A leucine sits on a strand of a methyltransferase from Aminomonas paucivorans, flanked by glycine-rich loops and scattered charged side chains. This patch is the target site for a 66-residue helical minibinder.

Target sequence: MYLPFPSGSPECTIEKTDRAHGGRSSVFWYPGLKGLRPTTGKVVQALFNILGQDLGGSRFLDLFAGTGKVGLEAHQRGALVVAVESDRRRSTLLSRMAPPEGFQVRPLDVRRALPMMVQAGETYDVVFADPPYHLGWVKQFLELWEVSSSLLAPGGCMILEHSKRESIPSSWEKPYETRVYGETLLTLFR

Starting binder: SLWEEFRAAYRQFWRLLKEKGQKKRHREAYRRAVRIMAEPPGSADPGELREVIREMREVVEELERQ

This is the structural model for those sequences.
């Protein structure tokens, strides 16, 4: 299934290339460890405004799934979901509350999961990545994604959620489109 | 392709089951279709794909008559 690329909406700004990289001292809750990042209803709503409200038949890959909020929301809209979460506690909890059909939890680090999925020939219409903020994951993930992009079905897209203080590396030369939601960016890759 | 036809049929089938609140009535058809959708493209037997497409379309036609 092809997911259309929606035009801009009044709730977001579109930036062709976002190089905003603000050096901001972490708040005291982010002392260089896994950062606590609030997932807001605004960002989730913005994501599904981009993707559409009816995702029936779409294959959705939720990387860095966390509590599974995004993957569960996609599933409610009809997507078949694979959620990847490396933290044992979070992946166990998500597995217990997962819908009985069309939702799979893989308790794996994304760096292991993506090569396995490529080797298995898996494809997805939407790939969503929400790595921890401020830990260098934007660069690391995009390097991994560059060799994993066969996971996208024809017409699919990968969407990266990241802080506006962690810019897409200037070395990344493939096209992308960025939507701005306060301090949070959603960047779309095809 | 047969796979794309399957996905299109599934989308309509799922939408109507949800709108009409009848996933329980058609639970076996739903579970079989979801299982196929969860597998890699090309892994399902083409005969099975055609059979399940037909089944989903029959359910859609029934639900549309309601």
């Amino acid at each position: 299934m092809y997911l259309p690329f929606p035009s801009g909406s009044p709730e977001c700004t579109i930036e062709k290339t976002d190089r905003a990289h603000g050096g901001r001292s972490s708040v005291f809750w982010y002392p260089g460890l896994k950062g606590l990042r609030p997932t807001t209803g605004k960002v989730v709503q913005a994501l599904f405004n981009i993707l559409g409200q009816d995702l029936g038949g779409s294959r959705f890959l939720d990387l860095f799934a966390g509590t599974g909020k995004v993957g569960l929301e996609a599933h409610q809209r009809g997507a078949l979901v694979v959620a990847v979460e490396s933290d044992r506690r979070r992946s166990t909890l998500l597995s217990r509350m997962a819908p009985p059909e069309g939702f799979q939890v893989r308790p794996l680090d994304v760096r292991r999961a993506l090569p396995m999925m490529v080797q298995a020939g898996e494809t997805y219409d939407v790939v969503f990545a929400d790595p921890p903020y401020h830990l260098g994951w934007v660069k690391q993930f995009l390097e991994l994604w560059e060799v994993s992009s066969s996971l996208l079905a024809p017409g699919g897209c990968m969407i990266l959620e990241h802080s506006k203080r962690e810019s897409i590396p200037s070395s990344w030369e493939k096209p992308y489109e960025t939507r701005v939601y306060g301090e949070t960016l959603l960047t779309l890759f095809r | 392709s047969l796979w794309e036809e399957f996905r299109a049929a599934y989308r309509q089938f799922w939408r109507l089951l949800k709108e009409k609140g009848q996933k329980k009535r058609h639970r076996e058809a739903y579970r079989r279709a979801v299982r196929i959708m969860a597998e890699p493209p090309g892994s399902a037997d083409p005969g099975e794909l055609r059979e399940v497409i037909r089944e989903m379309r029959e359910v859609v036609e029934e639900l549309e008559r309601q």

That leucine is target L80, and binder Y10 and M37 begin against it. Every structure and outcome here comes from computed models of the complex, and none is measured. Mutations are always in the binder, and each variant is compared with the parent sequence, the best design so far.

## Position 15

Q: Does R15->K hurt binding?

A: No, predicted binding is essentially unchanged. Arginine and lysine on helix 1 both merely graze target D54, and the charge is preserved. The parent sequence stays.

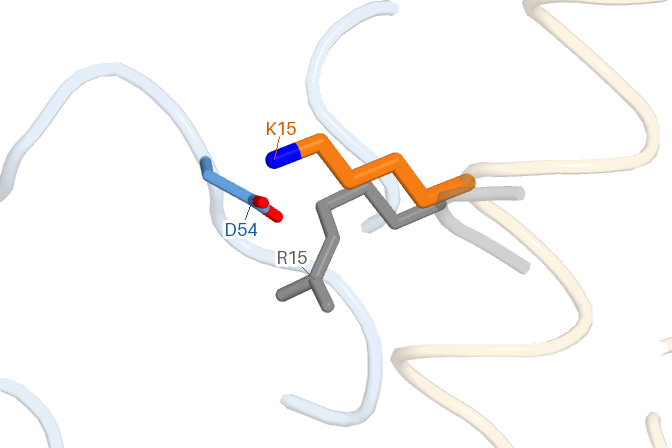
R15->K beside target D54, with the old side chain gray, the new one orange and target residues blue. Throughout, dashed lines are the polar contacts of just the one model drawn; the text follows the consensus of the predictions, so the two can differ.

## Glutamate at position 7

Q: What is the call on R7->E: keep, cut, or indifferent?

A: Cut; modelled binding worsens. R7, on helix 1, forms a salt bridge with target D125 and hydrogen-bonds to the backbone of target G57. The variant has no reliable pose, plausibly because glutamate repels D125 and cannot donate that hydrogen bond.

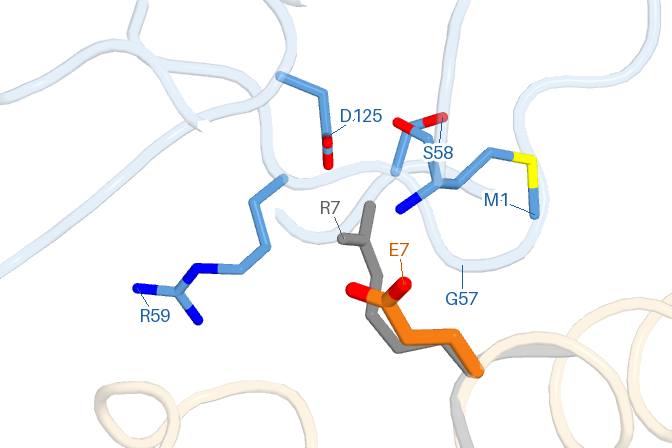
R7->E, overlaid on the parent's pose, near target G57, R59 and D125.

## Positions 4 and 31

Q: Do E4->L and R31->K push affinity up or down?

A: Up, by prediction, and both enter the parent sequence. Position 4, on helix 1, makes no lasting target contact either way. On helix 2, K31 still rests against target E101 but lacks arginine's salt bridge, and binder R11 stops packing against target G56. These contacts do not explain the gain, and neither mutation can be credited alone.

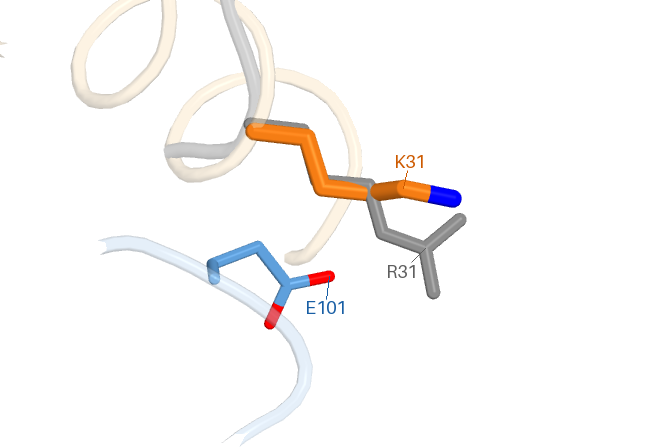
R31->K beside target E101.

## Positions 7 and 37

Q: Should we expect R7->N with M37->H to boost binding?

A: No, expect a steep decline. In the parent, R7 pairs with target D125, while M37 on helix 2 lies against target G57 and L80 and hydrogen-bonds through its backbone to target R59. The variant cannot be placed with confidence, and either mutation could be responsible.

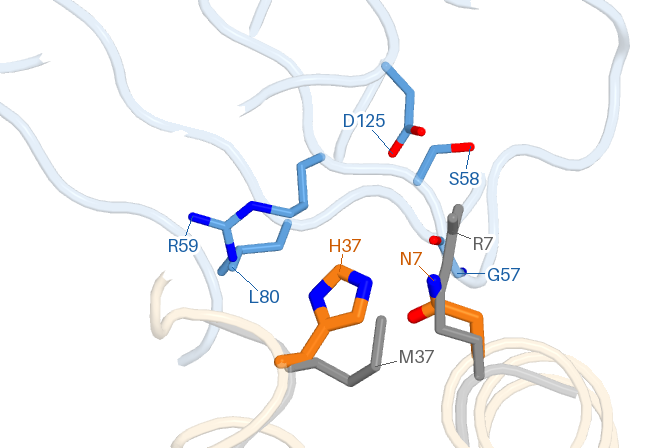
R7->N and M37->H with target G57, R59, L80 and D125.

## Positions 7 and 27

Q: Is it correct that the variant with R7->K and R27->A outperforms the parent sequence?

A: No, it is predicted to underperform. K7 retains the salt bridge to target D125, while A27, on helix 2, gives up the one R27 makes with target E101. That loss is a tempting explanation, but the mutations arrive together.

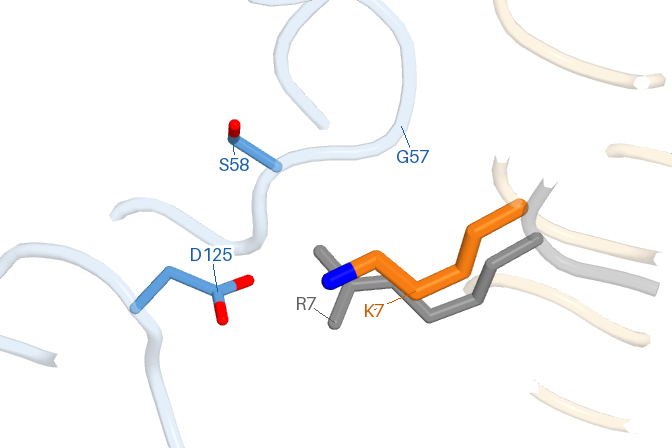
R7->K near target G57, S58 and D125.

## Lysine at position 7

Q: Is R7->K alone likely to strengthen binding?

A: No, it weakens predicted binding even with R27 present. The bridge to target D125 survives, and binder R11 gains packing against target G56. Charge alone therefore seems insufficient; arginine's longer reach and broad hydrogen-bonding head may fit this spot better.

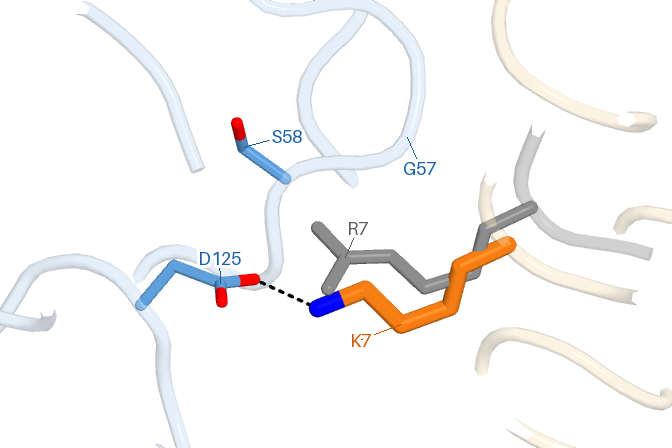
R7->K with target G57, S58 and D125.

## Position 37

Q: Does M37->H by itself hurt binding?

A: Yes, it hurts predicted binding, and no dependable pose emerges. Flexible, nonpolar methionine probably suits target G57 and L80 better than a polar ring does. The decline is smaller than with R7->N included, suggesting that asparagine adds its own cost.

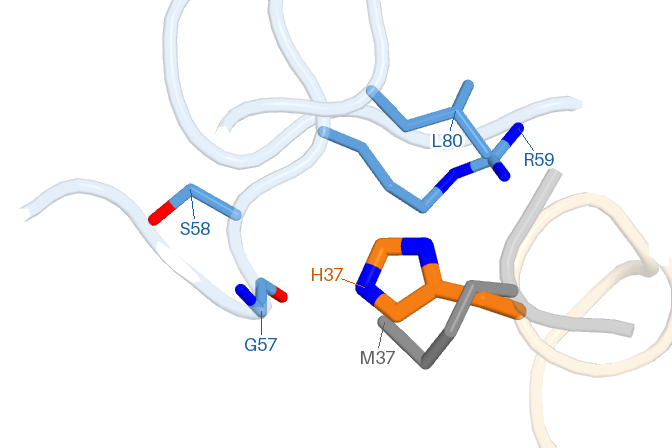
M37->H near target G57, R59 and L80.

## Position 39

Q: Keep, cut, or indifferent on E39->Q?

A: Indifferent; computed binding is flat. This loop residue goes from brushing target R59 to making a backbone hydrogen bond with it. An added contact need not bring a gain, and the parent sequence stands.

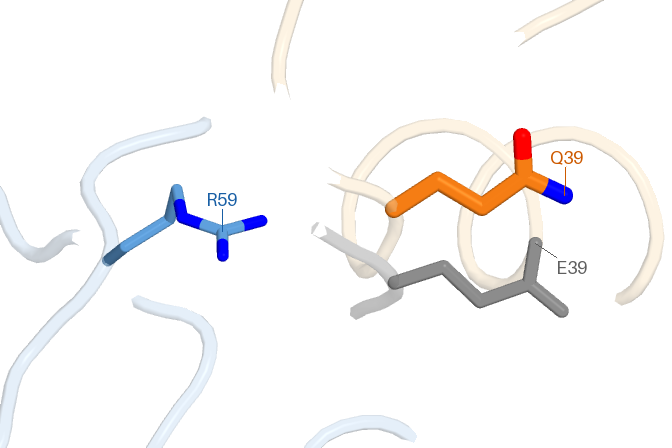
E39->Q beside target R59.

## Positions 7 and 41

Q: Which way do R7->M and P41->E move affinity?

A: Far down, in the prediction, with no trustworthy placement. Methionine is long but uncharged, so it cannot replace R7's salt bridge to target D125. P41 only skims target T123, though replacing a proline could also loosen the binder's loop.

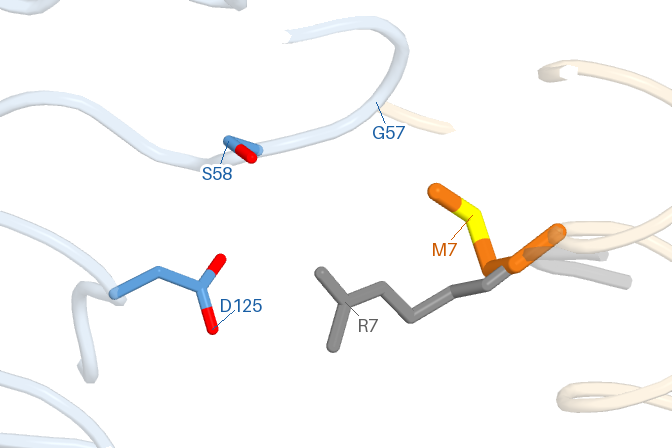
R7->M near target G57, S58 and D125.

## Threonine at position 7

Q: Should we expect a boost from R7->T?

A: No, expect a large decline in binding. The models settle on no convincing pose. Threonine is short and neutral, so it presumably loses the pairing with target D125, and its branched side chain is also a poor fit for helices.

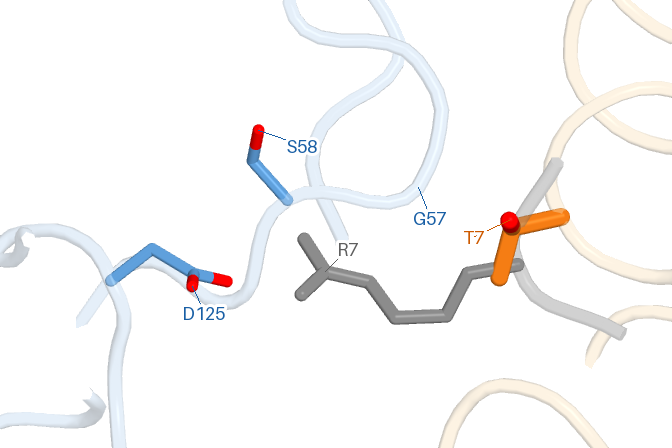
R7->T near target G57, S58 and D125.

## Positions 15, 27 and 39

Q: Is it fair to say that R15->V, R27->K and E39->Q together beat the parent sequence?

A: No, the variant is predicted to bind less well, and its pose is uncertain. In the current parent, R15 forms a salt bridge with target D54, R27 forms one with target E101, and E39 grazes target R59. E39->Q is neutral alone, so suspicion falls on the arginine replacements without singling out either.

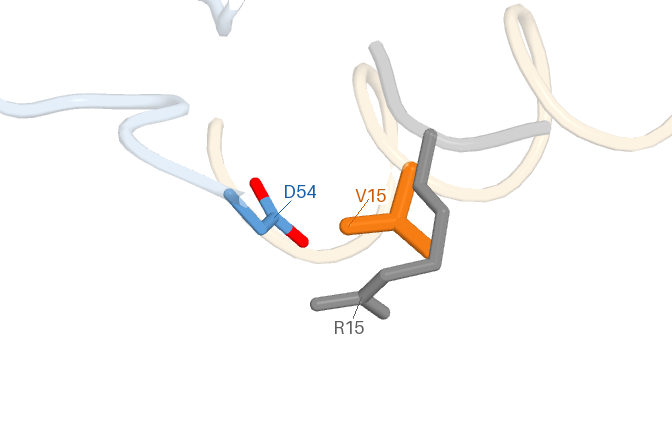
R15->V beside target D54.

## Positions 11 and 27

Q: Are R11->D and R27->H likely to strengthen binding?

A: No, they greatly weaken modelled binding and leave the pose unresolved. R11, on helix 1, hydrogen-bonds to the backbone of target G56, and R27 pairs with target E101. Aspartate cannot donate that bond and histidine is mostly neutral, so both may contribute.

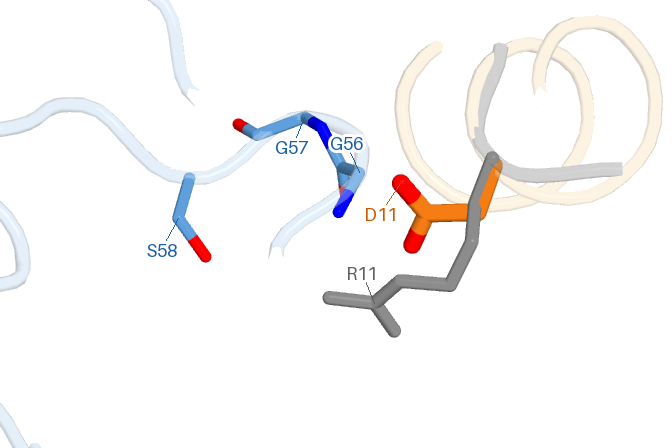
R11->D, overlaid on the parent's pose, near target G56, G57 and S58.

## Position 38

Q: Does A38->M hurt binding?

A: No, it helps predicted binding greatly and joins the parent sequence. On helix 2, A38 offers only a backbone hydrogen bond to target R59. M38 preserves it and also settles against target L80 and G102, probably covering surface that alanine cannot reach.

Elsewhere, binder Y10 gains packing against target L80, as does binder P40 against target E122, while binder K18 loses its hydrogen bond to the backbone of target Q76.

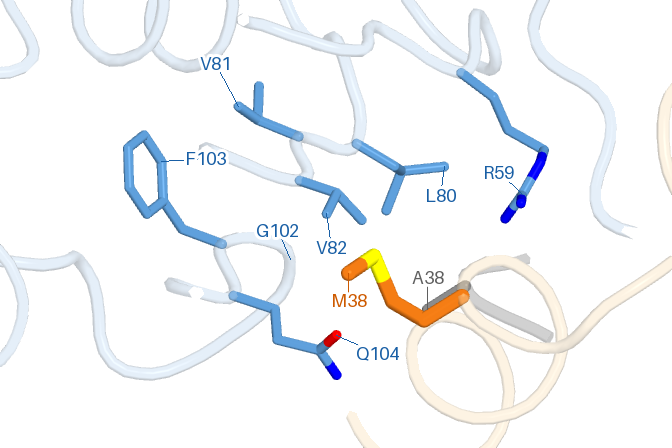
A38->M among target R59, L80, V82, G102 and Q104.

## Positions 14, 25 and 39

Q: What is the call on W14->Y, R25->K and E39->Q: keep, cut, or indifferent?

A: Keep; predicted binding improves, and all three carry forward. On helix 1, Y14 holds tryptophan's contacts with target G56 and G78 but lets go of R77. Position 25, on helix 2, has no stable target contact, and position 39 still only brushes target R59. The contacts leave the source of the gain unclear.

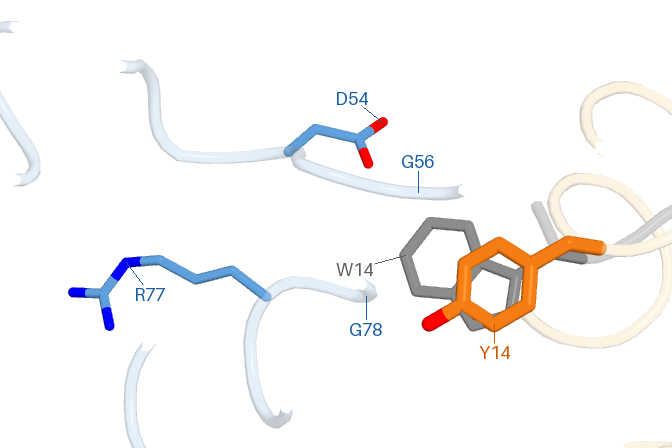
W14->Y near target D54, G56, R77 and G78.

## Positions 10, 34 and 40

Q: Do Y10->F, V34->S and P40->V push affinity up or down?

A: Down, according to the models, so the parent sequence remains. F10, on helix 1, keeps tyrosine's contacts with target G57 and L80. On helix 2, V34 sits snugly against target L80 and E101, which S34 hardly reaches. In the loop, P40's packing against target A120 and E122 gives way to V40 against G121.

Target G56 also exchanges its contact with binder Y14 for one with R11. Lost nonpolar cover over target L80 is a plausible cause of the decline, but no variant isolates it.

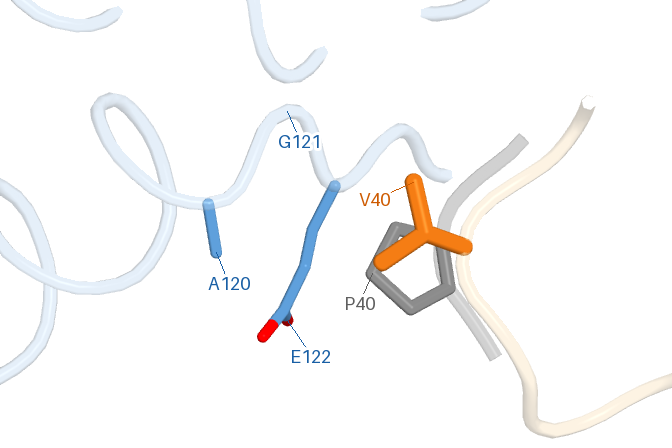
P40->V near target A120, G121 and E122.

## What the target wants

The best design carries E4->L, W14->Y, R25->K, R31->K, A38->M and E39->Q. It is predicted to bind far better than the start, with a confidently modelled interface.

Final binder: SLWLEFRAAYRQFYRLLKEKGQKKKHREAYKRAVRIMMQPPGSADPGELREVIREMREVVEELERQ

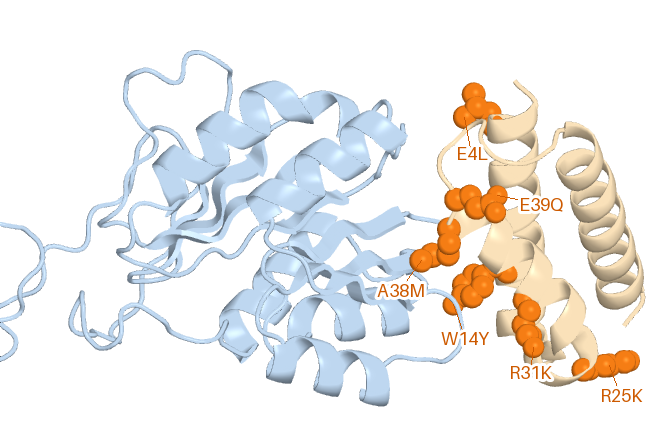
The final complex, with the target pale blue, the binder pale orange and side chains that differ from the start as orange spheres.

The predictions favor nonpolar side chains around target L80. The clearest evidence is for methionine at binder positions 37 and 38, with Y10 and V34 completing the patch. An aromatic ring at binder position 14 lies against target G56 and G78, and binder P40 meets target A120 and E122, although neither position is tested alone.

Around this patch, the predictions favor positive side chains facing the target's acidic ones. Arginine at binder position 7, reaching target D125 and the G57 backbone, beats every replacement tried, including lysine. Binder R27 pairs with target E101, supported by binder Y30 and K31, but its separate worth is unknown.

The models argue against replacing R7 or putting histidine at position 37. With less certainty, they also discourage a small polar residue at binder position 34 and the removal of arginines 11, 15 and 27.